The binder covers a surface of a head-tail joining family protein that is built mostly from β-strands, where a patch of valine and isoleucine side chains lies among acidic residues. All structures and outcomes here are computed, so each shift in binding is a prediction rather than a measurement.

Target sequence: MSFGKMTAFIDIVEKQLTTDDEGFSIEKDVVIASVRAYREGRHGSEKWANVAVFSTATELFRFRVIPNVTVTTDMKIICGDQEFEITSIENVKGRGMYLEALVQEVTSSG

Starting nanobody: DVQLQESGGGLVQAGGSLRLSCAASGSVSNFLIMGWWRQAPGKEREFVARIANNGETLLADSVKGRFTISIDSAENTLALQMNRLKPEDTAVYYCFARNSGSYWGQGTQVTVSS

Folding the sequences together gives this model.
Amino acid sequence: MSFGKMTAFIDIVEKQLTTDDEGFSIEKDVVIASVRAYREGRHGSEKWANVAVFSTATELFRFRVIPNVTVTTDMKIICGDQEFEITSIENVKGRGMYLEALVQEVTSSG
Amino acid sequence: DVQLQESGGGLVQAGGSLRLSCAASGSVSNFLIMGWWRQAPGKEREFVARIANNGETLLADSVKGRFTISIDSAENTLALQMNRLKPEDTAVYYCFARNSGSYWGQGTQVTVSS
């Protein structure tokens, strides 16, 4: 672990329709990508000063654009034992090199 | 409700091998992520390895090349093969699984003597 909470591995999760063993259509969460991401809390930088005050986002993840994967706000991020909903996603610096996801933690207890 | 039970821990000499297993109360194929974390006395719990439902595995740098994580579909278990064990691998090893919630096992002790 290179930076503790500043750098973390994340799994990006998409809900997909699939077929069970009996041929019925079901929804299943699938990990579609796993990447190392920079992780930052809401109070950490000038970036957060420009986020709209009504945003529910509590954290930011920054990671490289993933080949052949389009990350959207209906996907989820898993980091360690925490789950996050994506509030917004944007390309940093406009060249498709990095994405920033503003996220809100989902408190999920068994 | 998911229940996880680890097995395979024990005492082993440095350089030896152990294989840990984790049985789940449901099909292991239904989890988004399964993995292993460990905790040595006086230290924080640390990541060891995980396998995702897309088949990708991830291992901590400290165990890469020595440990292998896998799913045993026939036995419906998550496995951790630990080779070339070192005294610093001594810890309680916890099975972890995630679907809509997060679940932890009770842990199994691994002790590596010099």

Numbering is sequential along each chain, not by an antibody scheme. The binder's CDR1 rests on the hydrophobic patch of target Val13, Val31 and Ile78. CDR2 hydrogen-bonds to the target backbone at Asp29 and Val31, while CDR3 reaches target Asp81 and Glu83. Each step changes the best binder so far, called the parent.

## Step 1: Leu58→Val

With Leu58→Val, predicted binding holds about steady. Valine rests against target Phe9 as leucine does, so this contact seems to tolerate a shorter side chain. Binder Glu56 gains a hydrogen bond to target Ser34, but the parent stays.

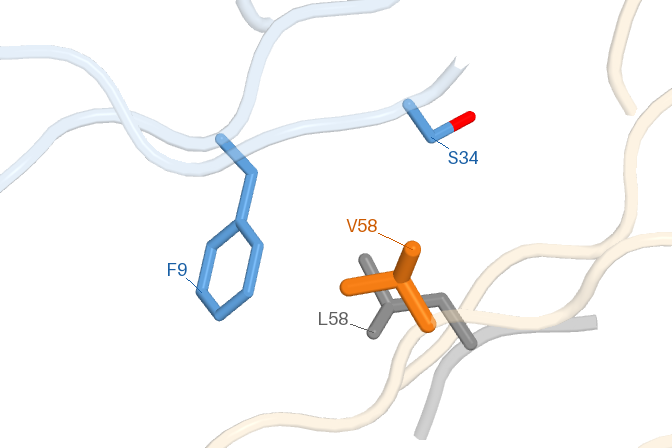
Leu58→Val beside target Phe9 and Ser34, with the old side chain gray, the new one orange and target residues blue. These views use one predicted model apiece and draw its polar contacts as dashes; a bond that most other predictions lack is treated as absent in the text.

## Step 2: Asn53→Gln

Introducing Asn53→Gln sharply lowers predicted affinity. Asparagine hydrogen-bonds to the backbone of target Asp29 and Val31, whereas the variant cannot be placed reliably. Glutamine keeps the amide, but its extra methylene probably puts that group out of register.

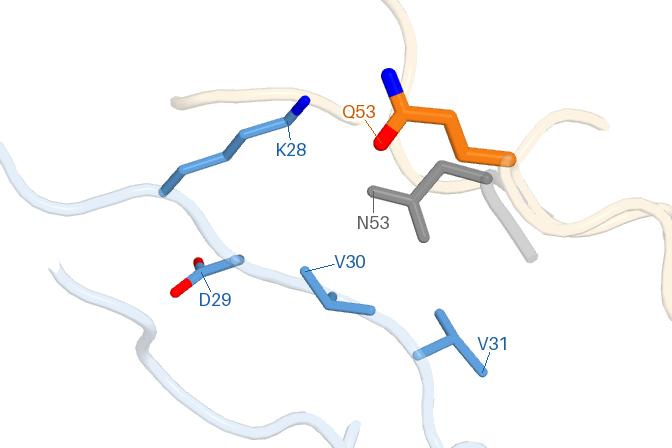
Asn53→Gln beside target Lys28 to Val31.

## Step 3: Ala52→Ser

The modelled grip of the Ala52→Ser variant loosens greatly. Alanine sits against target Val31, and with serine no dependable binding mode emerges. A hydroxyl may be costly to bury against a hydrocarbon side chain.

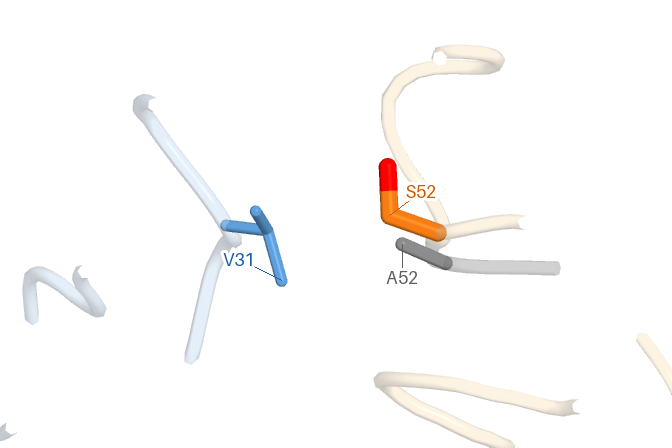
Ala52→Ser beside target Val31.

## Step 4: Asn53→Ile, Glu56→Asn, Phe96→Tyr

The predicted affinity conferred by Asn53→Ile, Glu56→Asn and Phe96→Tyr falls far below the parent's. In the parent, Glu56 grazes target Ser34 and Phe96 lies against target Asp81; the variant's placement is uncertain. Isoleucine cannot make asparagine's side-chain hydrogen bonds, a plausible cause, though the three effects are not separated.

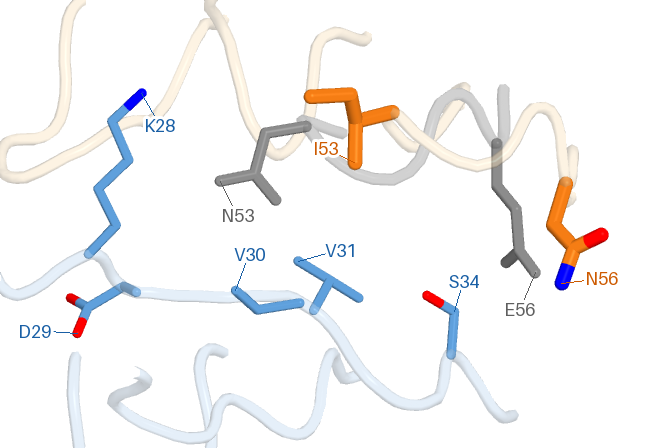
Asn53→Ile and Glu56→Asn near target Asp29, Val31 and Ser34.

## Step 5: Asn53→Ser

With Asn53→Ser, predicted binding drops, and the complex is poorly defined. Serine can donate a hydrogen bond, but is probably too short to bridge the backbone of target Asp29 and Val31 as asparagine does.

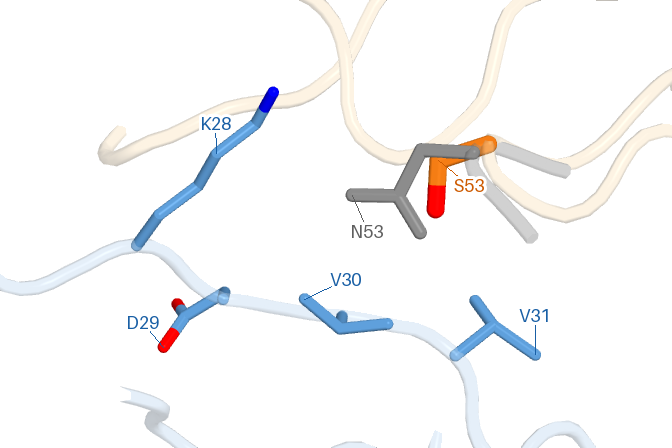
Asn53→Ser beside target Lys28 to Val31.

## Step 6: Asn53→Asp

Introducing Asn53→Asp greatly lowers computed affinity and leaves no trustworthy pose. Aspartate has nearly asparagine's shape, but replaces its hydrogen-bond donor with a negative charge. That likely suits neither the backbone carbonyls nor the acidic side chain of target Asp29.

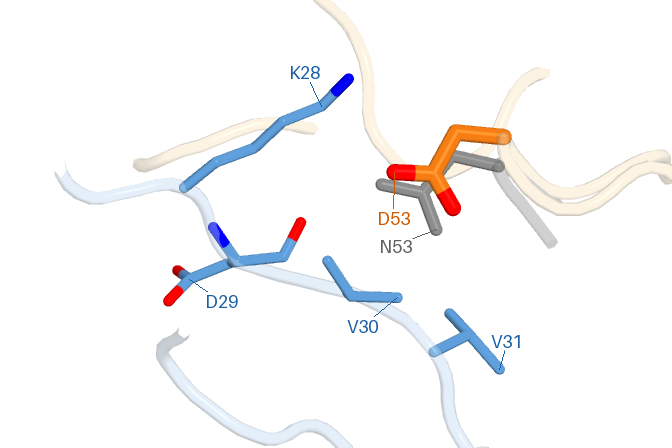
Asn53→Asp, laid onto the parent's pose, beside target Lys28 to Val31.

## Step 7: Ser102→Lys

The modelled grip of the Ser102→Lys variant tightens. Serine hardly reaches target Asp81, whereas lysine lies against it and hydrogen-bonds to its backbone. Greater length and a positive charge appear to suit this acidic loop, and the variant becomes the parent.

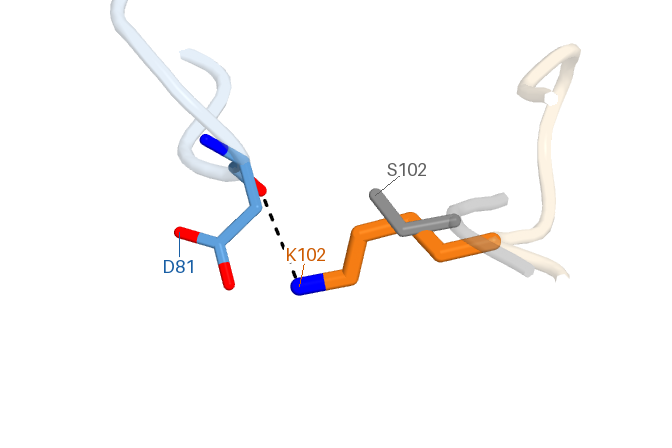
Ser102→Lys beside target Asp81.

## Step 8: Leu58→Ile

The expected affinity with Leu58→Ile roughly equals the parent's. Both isomers touch target Phe9, suggesting that the position of the branch matters little. Leucine is retained.

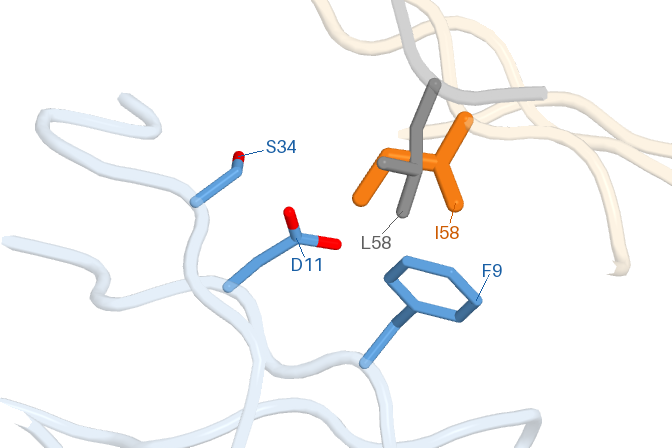
Leu58→Ile near target Phe9, Asp11 and Ser34.

## Step 9: Asn54→Trp

With Asn54→Trp, predicted binding drops steeply. Asparagine both rests on target Val31 and bonds to its backbone, while the variant finds no convincing position. The bulky indole probably cannot reproduce that close fit.

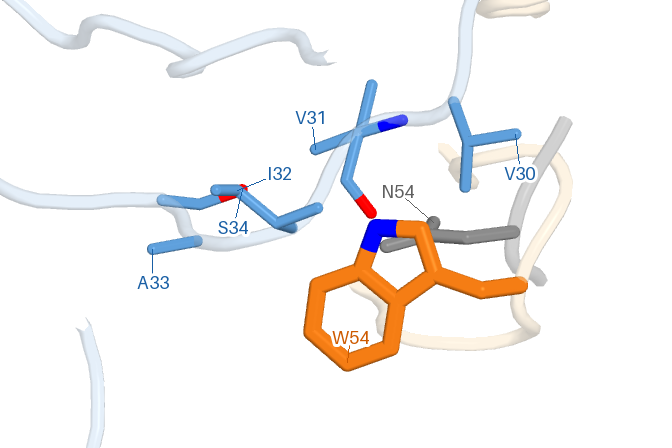
Asn54→Trp beside target Val30 to Ser34.

## Step 10: Asn30→Ser, Asn99→His, Ser100→Gly

Introducing Asn30→Ser, Asn99→His and Ser100→Gly raises predicted affinity. None of these CDR1 and CDR3 positions touches the target consistently, before or after, so the contacts do not explain the gain. All three pass together into the new parent.

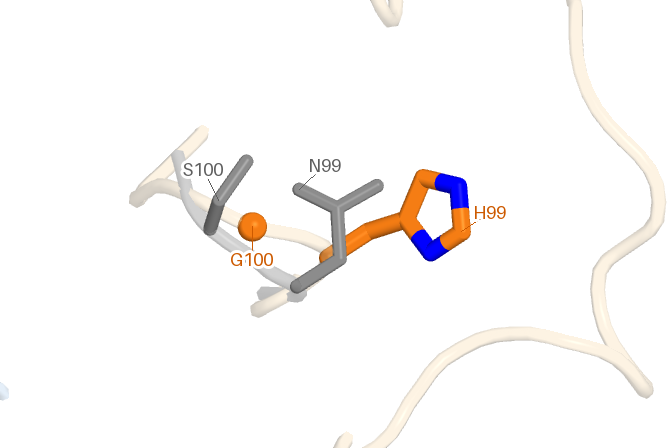
Asn99→His and Ser100→Gly, with no target residue close enough to draw.

## Step 11: Ala52→Asp, Leu58→Tyr, Lys102→Gln

The modelled grip of the variant carrying Ala52→Asp, Leu58→Tyr and Lys102→Gln loosens greatly, and its pose is unresolved. Aspartate would bring charge against target Val31, and tyrosine bulk against target Phe9. Glutamine cannot keep the salt bridge that the parent's Lys102 now makes with target Asp81. Any of these could contribute.

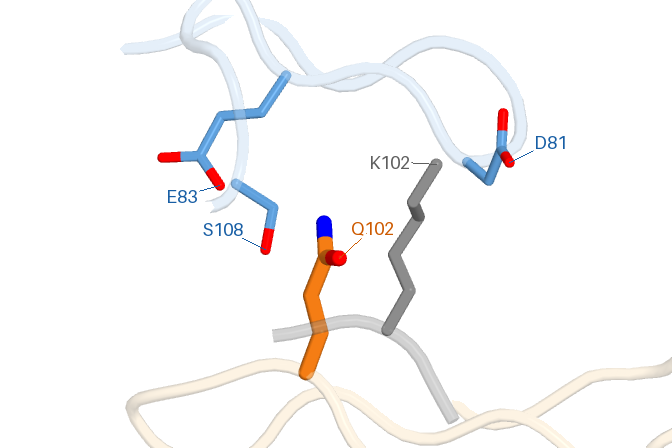
Lys102→Gln near target Asp81, Glu83 and Ser108.

## Step 12: Leu58→Ile

The predicted affinity conferred by Leu58→Ile, now on the updated parent, is again about level. Contact with target Phe9 persists, and the change is not carried forward.

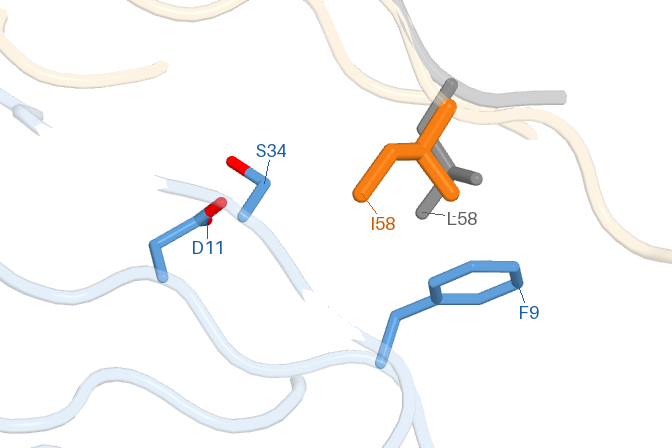
Leu58→Ile near target Phe9, Asp11 and Ser34.

## Step 13: Arg50→Pro

With Arg50→Pro, computed binding falls sharply. Arginine forms a salt bridge with target Asp11 and a hydrogen bond to target Ser34. Proline's side chain offers neither and may also distort the start of CDR2; the variant has no reliable placement.

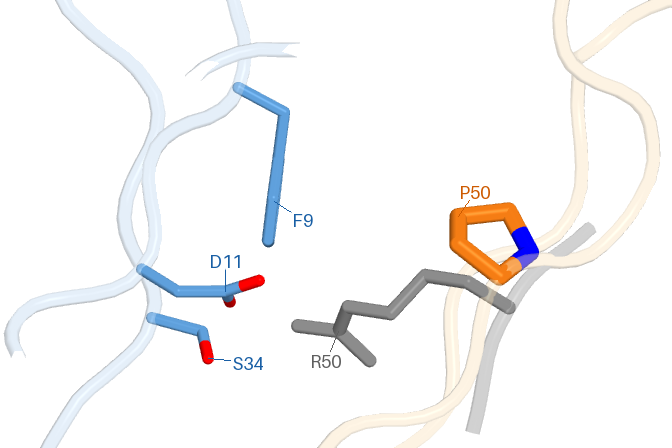
Arg50→Pro, laid onto the parent's pose, near target Phe9, Asp11 and Ser34.

## Step 14: Leu32→Tyr, Leu58→Phe, Arg98→His

Introducing Leu32→Tyr, Leu58→Phe and Arg98→His greatly lowers predicted affinity. Tyrosine gains contact with target Ile78 and a hydrogen bond to Glu83, but leaves target Val30 and Val31. Phenylalanine still meets target Phe9. Histidine keeps target Ile78 while losing arginine's bond to the Asp81 backbone and salt bridge to Glu83. Binder Lys102 also loses its salt bridge to target Asp81. Poorer valine coverage and lost charge pairs may both matter.

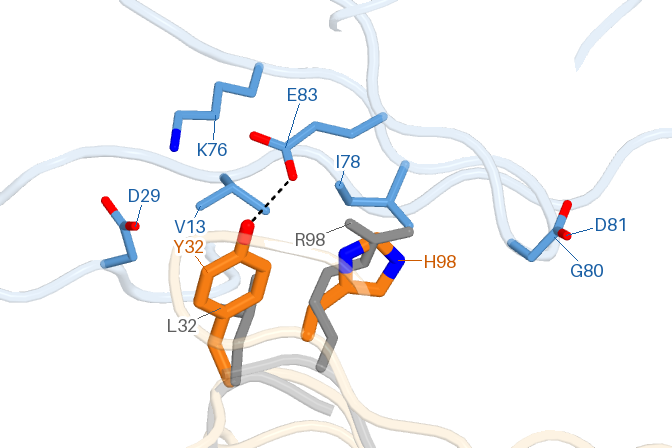
Leu32→Tyr and Arg98→His near target Val13, Asp29, Ile78, Asp81 and Glu83.

## Step 15: Leu32→Gln, Leu58→Tyr, Phe96→Met

The modelled grip with Leu32→Gln, Leu58→Tyr and Phe96→Met loosens greatly, leaving no well-defined complex. Binder Leu32 covers target Val13, Asp29, Val30 and Val31, a largely nonpolar site that glutamine probably suits poorly. The changes facing target Phe9 and Asp81 may share the responsibility.

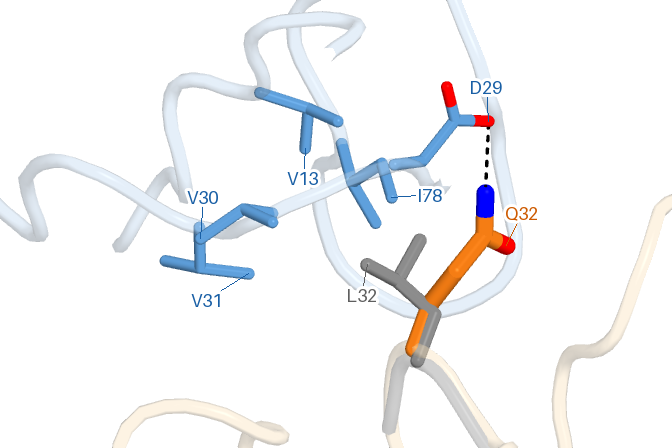
Leu32→Gln near target Val13, Asp29, Val30, Val31 and Ile78.

## Step 16: Ile33→Asn

The predicted affinity conferred by Ile33→Asn trails the parent's. Isoleucine fits against target Asp11 and Ile78, which asparagine only brushes, suggesting that nonpolar bulk is useful here. Binder Lys102 also loses its bond to the target Asp81 backbone. New contacts, from binder Ser29 to target Lys28 and binder Leu32 to target Ile78, do not compensate.

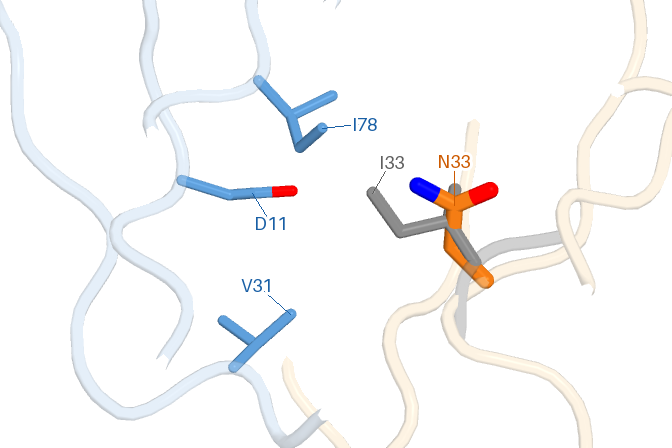
Ile33→Asn near target Asp11, Val31 and Ile78.

## Step 17: Arg98→Leu

With Arg98→Leu, predicted binding rises, giving a new parent. Leucine gives up arginine's hydrogen bond to the target Asp81 backbone and salt bridge to Glu83, and simply lies against target Ile78 and Glu83. Binder Lys102 trades its packing and salt bridge with target Asp81 for a salt bridge with target Glu105. Binder Leu32 and Trp104 gain contact with target Ile78 and Asp81 respectively, and binder Lys64 no longer sits near the like-charged target Arg36. A better overall fit may outweigh the lost polar bonds.

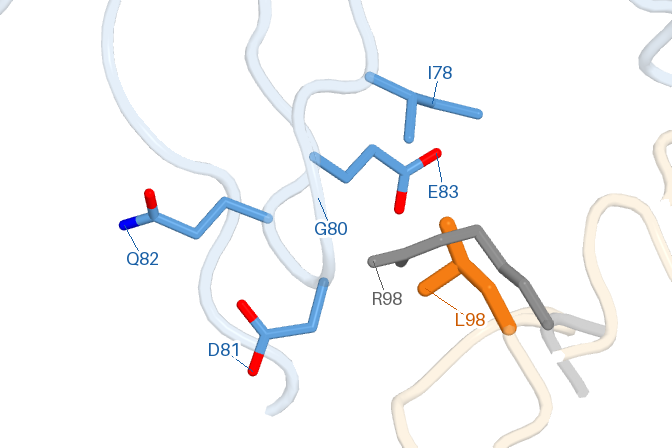
Arg98→Leu near target Ile78, Asp81 and Glu83.

## Step 18: Glu56→Ser

Introducing Glu56→Ser leaves predicted affinity about the same. Either side chain only skims target Ser34, so the charge appears to contribute little. The parent stays.

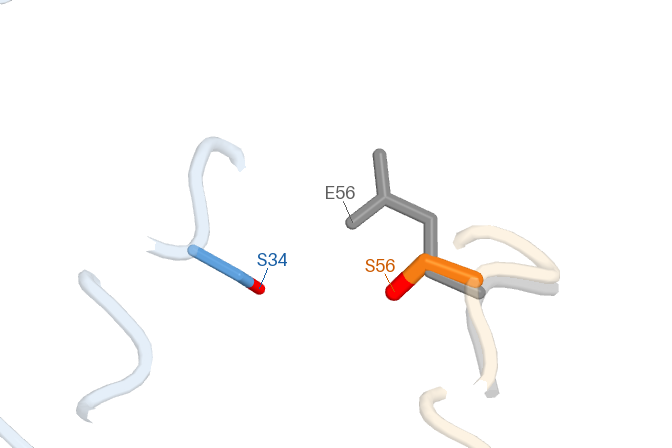
Glu56→Ser beside target Ser34.

## The resulting design and its interface

The best design comes from step 17 and carries Asn30→Ser, Arg98→Leu, Asn99→His, Ser100→Gly and Ser102→Lys. It is predicted to bind far better than the start, with moderate confidence in the interface.

Final sequence: DVQLQESGGGLVQAGGSLRLSCAASGSVSSFLIMGWWRQAPGKEREFVARIANNGETLLADSVKGRFTISIDSAENTLALQMNRLKPEDTAVYYCFALHGGKYWGQGTQVTVSS

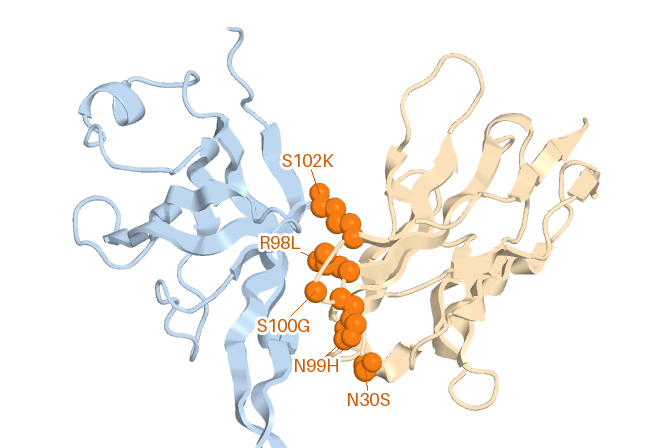
The final complex, with the target pale blue, the binder pale orange and side chains that differ from the start as orange spheres.

The predictions favor a binder that covers the target's hydrophobic patch with aliphatic side chains: Leu32 across the valines, Ile33 and Leu98 on target Ile78, and a small Ala52 against target Val31. They favor asparagines at binder positions 53 and 54 to bond with the target backbone, and long cationic residues at the margins, Arg50 for target Asp11 and Lys102 for target Asp81 and Glu105. Not every salt bridge merits keeping, as leucine at 98 shows.

Binder position 58 accepts leucine, valine or isoleucine, and position 56 glutamate or serine. What the predictions disfavor is added polarity at binder positions 33 and 52, proline at 50, tryptophan at 54, and every tested replacement of Asn53, however conservative it looks.